Student: What are the starting sequences?

Tutor: The target is the flagellar assembly factor FliW from Verrucomicrobiota: MNTCATIEAVEATDVSDLEPLPVQSENVIQFPLGILGFEKIKRFALLESPQELPFRWLQVIDQPNLAFLVLPATQFLPSYQPDVPADDVKFLGISQPEDALLFNIVTLRPGGVSTVNLKGPVVINRFTLKAKQVVLANAAEYSVQHPLTKTI

The starting minibinder is: QSLESFQELLELMAEFQEEVRRELGLGEEEEEEEAGAIKHVSPEAFAKAIEERRREREERRRQ

Backbone model:
């Protein structure tokens, strides 16, 4: 029996109408387990600016100078087929693929090649705003420092 | 490839982050790369810096 179905990329719904990055309390995303290395931080805002798409930010609610740059890698890497473990799908309350937003954390490398974490994406239930950084069931196929090159 | 359409954006973001780190005297240490966290600068500051740098590049192309 398969451990879980592959979750296809689900794009974030339309965020702000080309306006500057607003931070609203109603847009709070809950990470009950935090993010790796930041397990005590539970509340984030998902922010975007039209000029920075497809990148988005997970900004820590109480620390505006602490954030994670994220990218929906499934939209740009055809071979990336993240397999979210069934326990995580259940934890997040995801019933069907369109319930989920999947984002990958980017590491900026000045003077080098920036990378993206394909092993441990962030998955967000778009209705409940509950989120978790998961370890994919097929994580062995992917890198935590996948280079973002022109050739993909 | 669609990834090629945002390579300039990646370059601008990385350059700005490096400028902020240099101004704060942090050097090129690797400890801030853990988990991919971006510290010491807000998403709003990035948006302003990117807008400014794109405007400067557009102005140079007209010359």
């Amino acid at each position: 029996m398969n451990t879980c179905a592959t979750i296809e990329a689900v794009e974030a719904t339309d965020v702000s109408d080309l306006e500057p990055l607003p931070v609203q309390s109603e847009n709070v995303i809950q990470f009950p387990l935090g993010i790796l290395g930041f397990e005590k931080i539970k509340r984030f805002a998902l922010l975007e600016s039209p000029q920075e798409l497809p990148f988005r930010w997970l900004q820590v609610i109480d620390q505006p100078n602490l954030a994670f740059l994220v990218l929906p890698a499934t939209q740009f890497l055809p071979s990336y087929q993240p397999d979210v473990p069934a326990d995580d799908v259940k934890f997040l309350g995801i019933s069907q693929p369109e319930d989920a937003l999947l984002f990958n954390i980017v590491t900026l490398r000045p003077g080098g090649v920036s990378t993206v974490n394909l092993k441990g994406p962030v998955v967000i239930n778009r209705f409940t705003l509950k989120a978790k950084q998961v370890v994919l069931a097929n994580a062995a196929e992917y890198s935590v420092q996948h280079p973002l090159t022109k050739t993909i | 490839q669609s990834l090629e359409s945002f390579q300039e954006l990646l370059e601008l973001m990385a350059e700005f982050q490096e400028e902020v780190r240099r101004e704060l005297g942090l050097g090129e240490e690797e400890e801030e790369e853990e988990a991919g966290a971006i510290k010491h600068v807000s998403p709003e500051a990035f948006a302003k810096a990117i807008e400014e740098r794109r405007r400067e590049r557009e102005e140079r192309r007209r010359q």

Student: Where do they meet?

Tutor: The binder's first helix lies against target F55, L108 and L148. Its middle loop follows the backbone around target N65 and A67, and its third helix meets target W57 and Q51. All structures and outcomes here come from computed models assessed at the interface, not from measurements.

Student: What does the mutant with I38→R and R54→E do?

Tutor: It gives a large predicted loss. Binder I38, in the loop, rests against target W57 and L108, while binder R54, in the third helix, hydrogen-bonds to target Q51's backbone. The mutant has no reliable placement, but charge probably suits that greasy patch poorly. The start remains the working design.

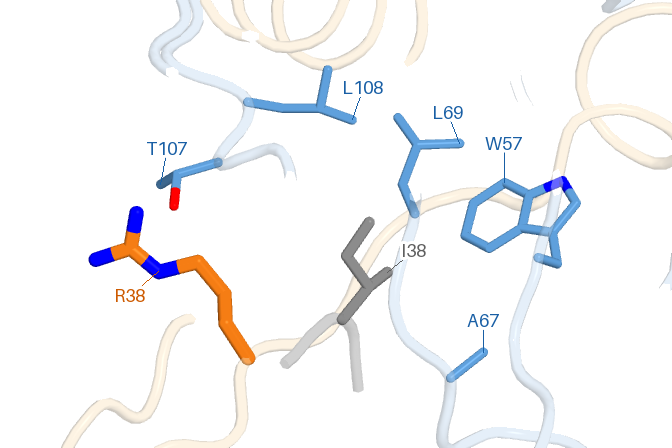
I38→R overlaid on the earlier pose near target W57 and L108, with the old side chain gray, the new one orange and target residues blue. In every panel, a dashed line is a polar contact in that particular model; the text follows the consensus of the predictions, so the two can differ.

Student: And L10→Y with R54→V?

Tutor: These swaps are expected to reduce affinity sharply, so neither stays. Binder L10 sits against target F55 and L148, where tyrosine may be too bulky, and valine cannot make R54's hydrogen bond. With the pose uncertain, either could be responsible.

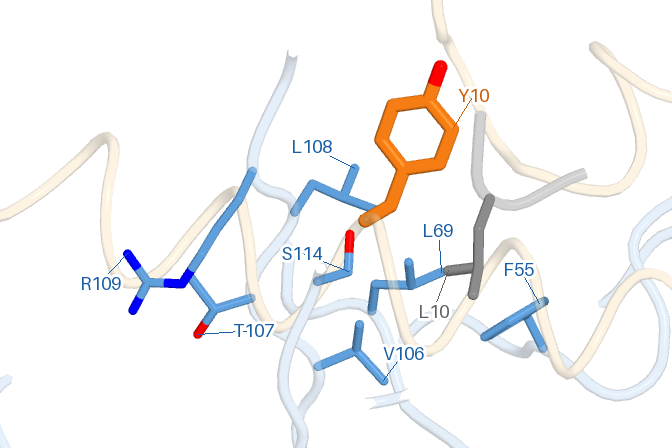
L10→Y overlaid on the earlier pose near target F55 and L108.

Student: What about L9→S and R54→F?

Tutor: Another large predicted loss, also discarded. Binder L9, in the first helix, covers target E52 and F55. No dependable pose emerges, but serine would offer far less nonpolar surface, and the bond from position 54 goes too.

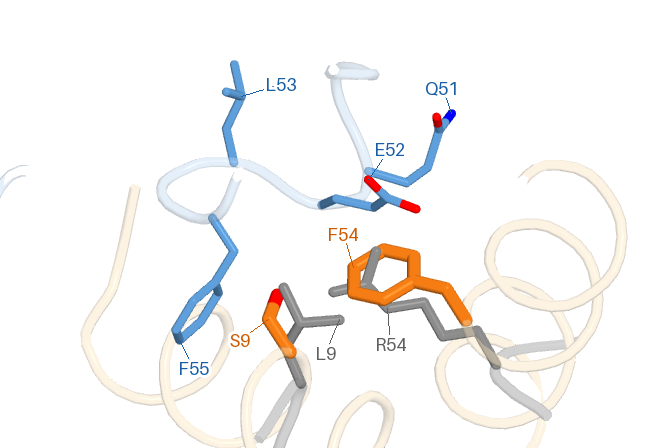
L9→S and R54→F near target Q51, E52 and F55.

Student: How do A37→Y and F46→V fare?

Tutor: Predicted affinity falls steeply, and both are dropped. Binder A37 nestles against target F38 and F68, and binder F46 against target W57 and L108. Tyrosine might crowd one spot or valine underfill the other; the model is too unsure to say.

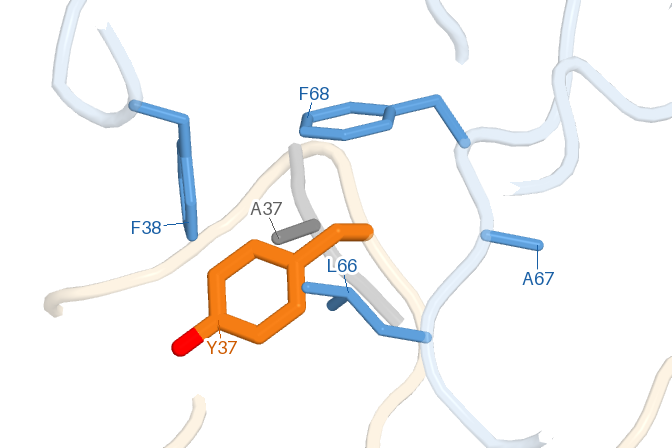
A37→Y near target F38 and F68.

Student: L3→M with I38→H?

Tutor: The mutant is set aside with a large predicted loss and no trustworthy pose. Methionine keeps binder position 3 greasy beside target F76 and L148, so the polar histidine near target W57 is the likelier cause, though it isn't isolated.

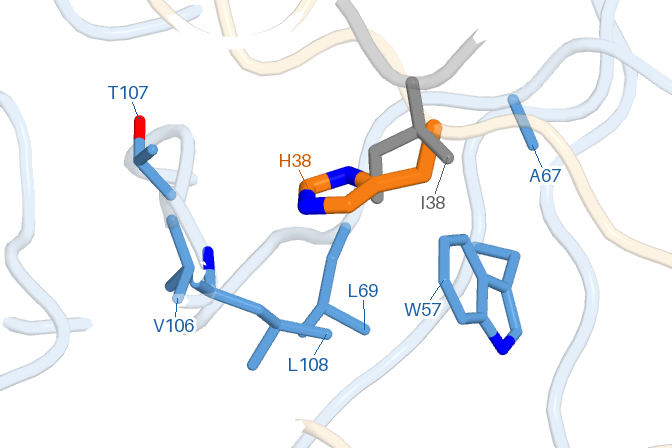
I38→H near target W57, A67 and L108.

Student: What happens with E4→R and L10→A?

Tutor: They are expected to reduce affinity greatly, so the start stands. The pose is unresolved. Binder E4 touches target K150, which could repel arginine, and alanine could leave a gap where L10 meets target F55.

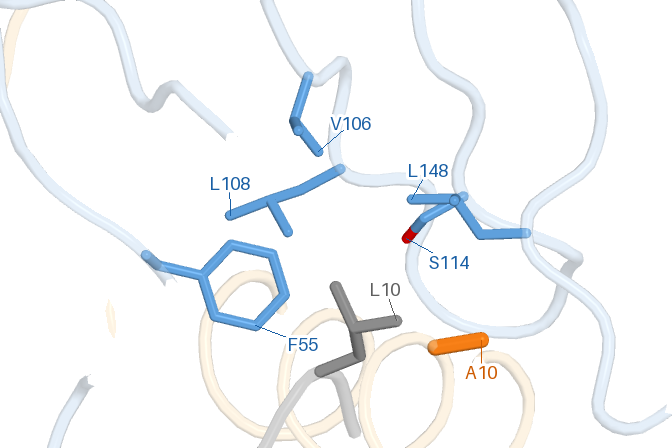
L10→A overlaid on the earlier pose near target F55 and L148.

Student: And L9→K with V41→Q?

Tutor: A large predicted loss rules the pair out. Binder V41 only grazes target P64 and N65, so I suspect the lysine, which brings charge toward target F55. There is no firm pose to confirm that.

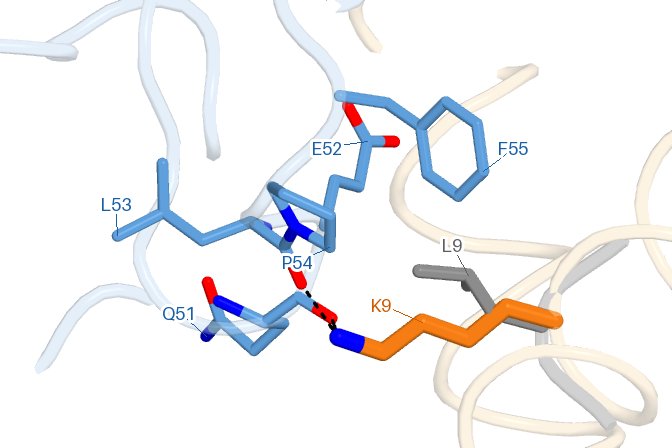
L9→K near target E52 and F55.

Student: What of L10→D and I38→N?

Tutor: The predicted loss is again severe, and neither is kept. Both swaps make a greasy binder side chain polar, facing target F55 and W57 respectively. The binder finds no settled position, plausibly because burying such groups costs them their water.

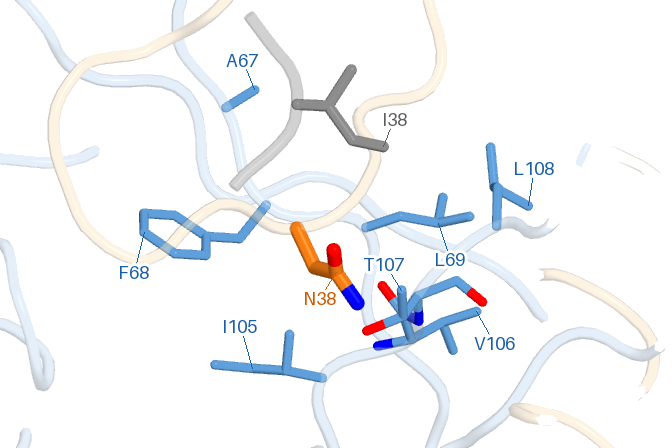
I38→N overlaid on the earlier pose near target A67, L69 and L108.

Student: How about A35→R with E44→R?

Tutor: This is a predicted gain and becomes the working design. In the second helix, binder A35 touched target F38; the arginine reaches target L36 and G37, while binder E32 picks up target F38. Binder position 44 has no steady contact either way. The longer reach at 35 may help, but the swaps aren't separated.

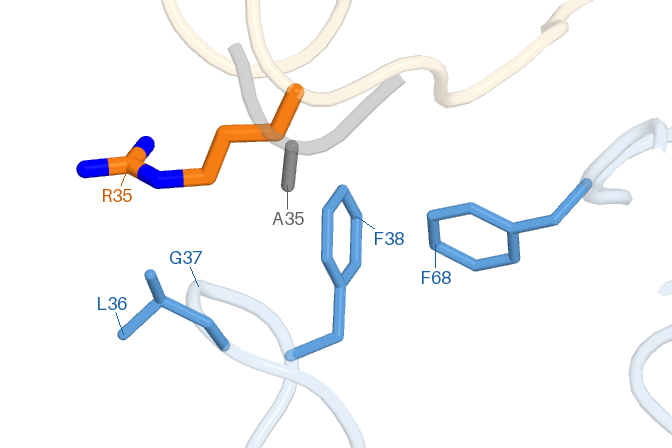
A35→R near target L36, G37 and F38.

Student: From there, E4→D and E33→H?

Tutor: Predicted affinity is about level, so the working design stays. Binder position 4 lets go of target K150. Position 33, previously just brushing target T107, now leans on it and hydrogen-bonds to target L108's backbone. Other contacts come and go, perhaps cancelling out.

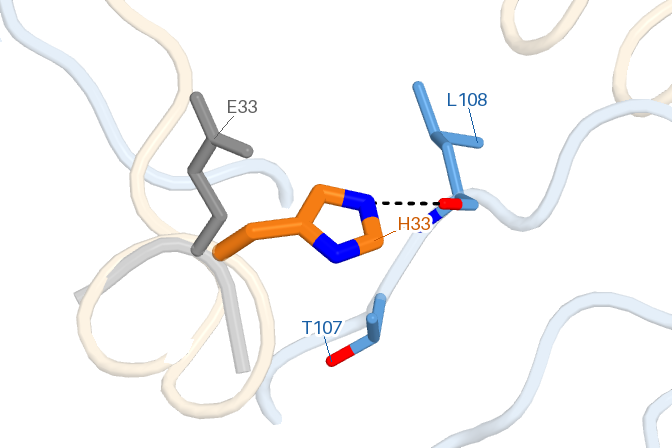
E33→H near target T107 and L108.

Student: What do V41→I and R54→L do?

Tutor: They are expected to enhance affinity, and both join the working design. Binder position 41 still only skims target P64 and N65. Position 54 trades its hydrogen bond for nonpolar contact with target Q51. Binder Q7 gains a bond to target T149's backbone and binder M13 reaches target F55, while binder I38 and F46 leave target L108. R54's bond thus looks dispensable, pointing suspicion at its partner swaps in the earlier mutants.

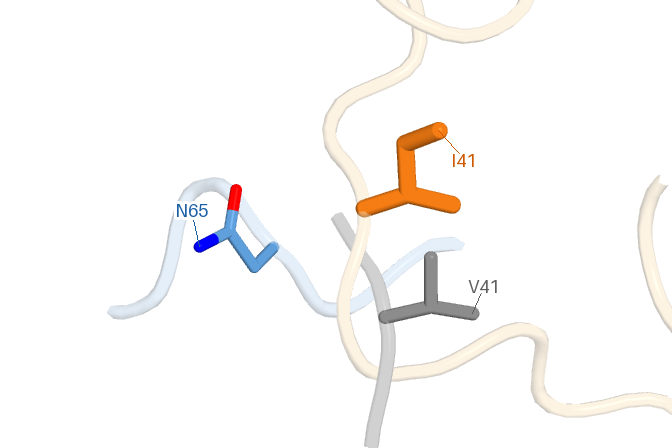
V41→I beside target N65.

Student: And L9→P with S42→G?

Tutor: That mutant shows a large predicted loss and is dropped. Binder L9 meets target F55, and binder S42's backbone bonds to target N65. No pose is convincing, but proline could disrupt the first helix and glycine could loosen the loop.

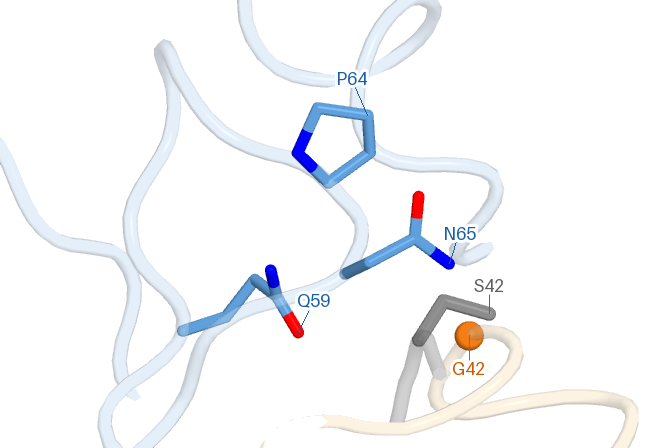
S42→G near target Q59, P64 and N65.

Student: What about L3→M and R44→L?

Tutor: There is no clear predicted change, so neither is adopted. By now binder position 3 only grazes target K150, as leucine or methionine. Position 44 goes from skimming target E19 and P20 to resting on P20. Methionine seems tolerated, which strengthens the earlier case against I38→H.

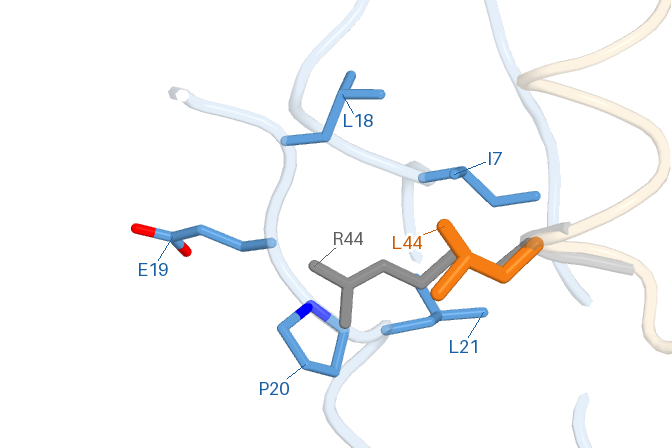
R44→L near target E19 and P20.

Student: L3→F with G36→A?

Tutor: The prediction is essentially a tie, and the working design holds. Binder F3 now reaches target F76, L77, L148 and T149, while position 36 still lightly brushes the target around F68. Binder Q7 loses its bond to target T149, among other shifts that may offset the added packing.

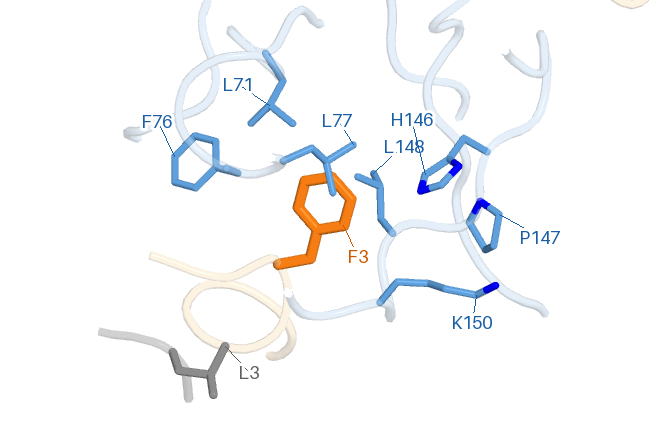
L3→F near target F76, L77 and L148, with the old binder overlaid on the new pose.

Student: How does A14→D with I38→H come out?

Tutor: It is expected to reduce affinity heavily and isn't kept. Binder A14 sits against target L108 and P110, an unpromising place for charge, and histidine again replaces the isoleucine at target W57. Lacking a credible pose, I can't apportion the loss.

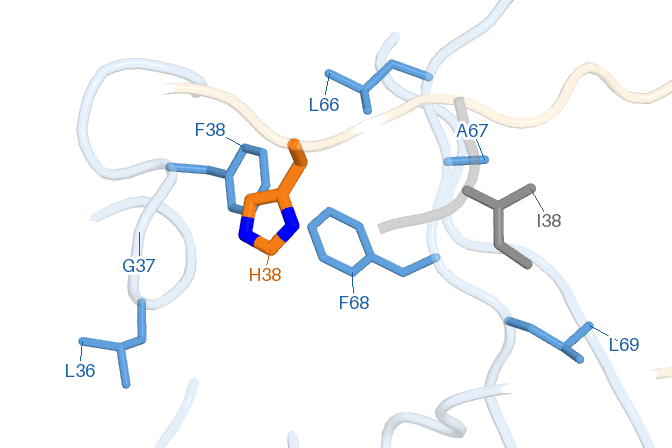
I38→H overlaid on the earlier pose near target F38, A67 and F68.

Student: And Q7→M with Q17→W?

Tutor: The pair brings a predicted gain and enters the working design. Binder position 7 gives up its bond to target T149 and lies along target L148, T149 and K150. Position 17 extends from target L108 to P110 as well, which binder A14 leaves. Binder E29 also forms a salt bridge with target R109. Broader nonpolar coverage probably helps, though neither swap is tested alone.

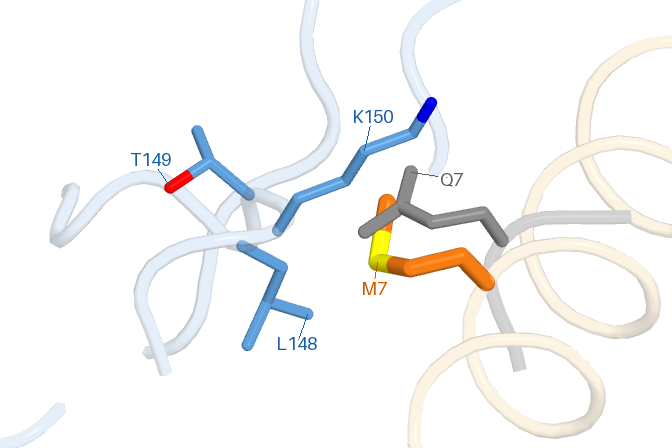
Q7→M near target L148, T149 and K150.

Student: What about E18→R and H40→A?

Tutor: A large predicted loss leaves the working design unchanged. Binder E18 touches target P110, and binder H40 pairs backbone to backbone with target N65. Arginine might be repelled by target R109, but alanine could keep the backbone bond, and the uncertain pose leaves the cause open.

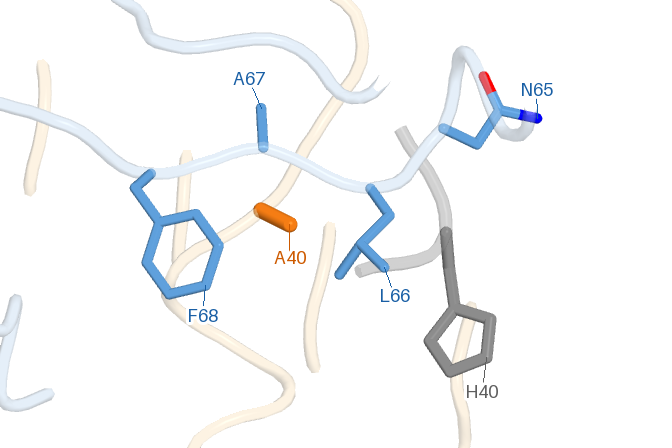
H40→A overlaid on the earlier pose near target N65 and L66.

Student: Which design is best overall?

Tutor: The one carrying Q7→M, Q17→W, A35→R, V41→I, E44→R and R54→L, with a confidently modelled interface and a large predicted gain over the start: QSLESFMELLELMAEFWEEVRRELGLGEEEEEEERGAIKHISPRAFAKAIEERLREREERRRQ

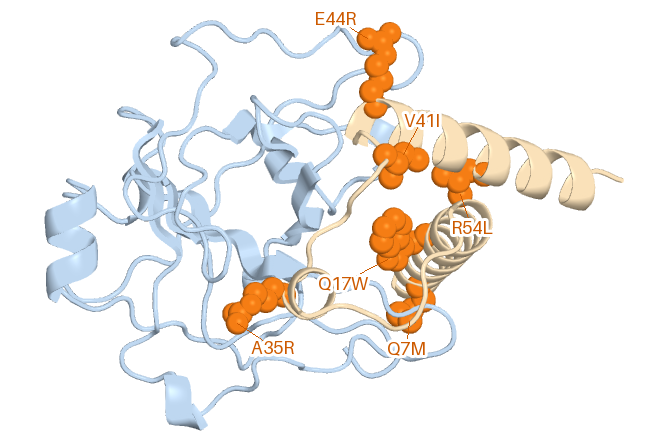
The final complex, with the target pale blue, the binder pale orange and side chains that differ from the start as orange spheres.

Student: So what does this target want?

Tutor: The predictions favor a nonpolar first-helix face: binder F6, L9, L10 and M13 around target F55, with M7 at target L148 and W17 over target L108 and P110. They favor I38, P43 and F46 against target W57, alongside loop backbone bonds to target N65 and A67. At the edges, the best design has acidic residues by target R109, a long side chain at binder 35 and leucine at binder 54, while binder positions 3 and 44 tolerate some variety.

Avoid polar, charged, shortened or helix-breaking replacements at binder 9, 10 and 38. Every mutant altering those positions gives a large predicted loss, although each also carries a second swap.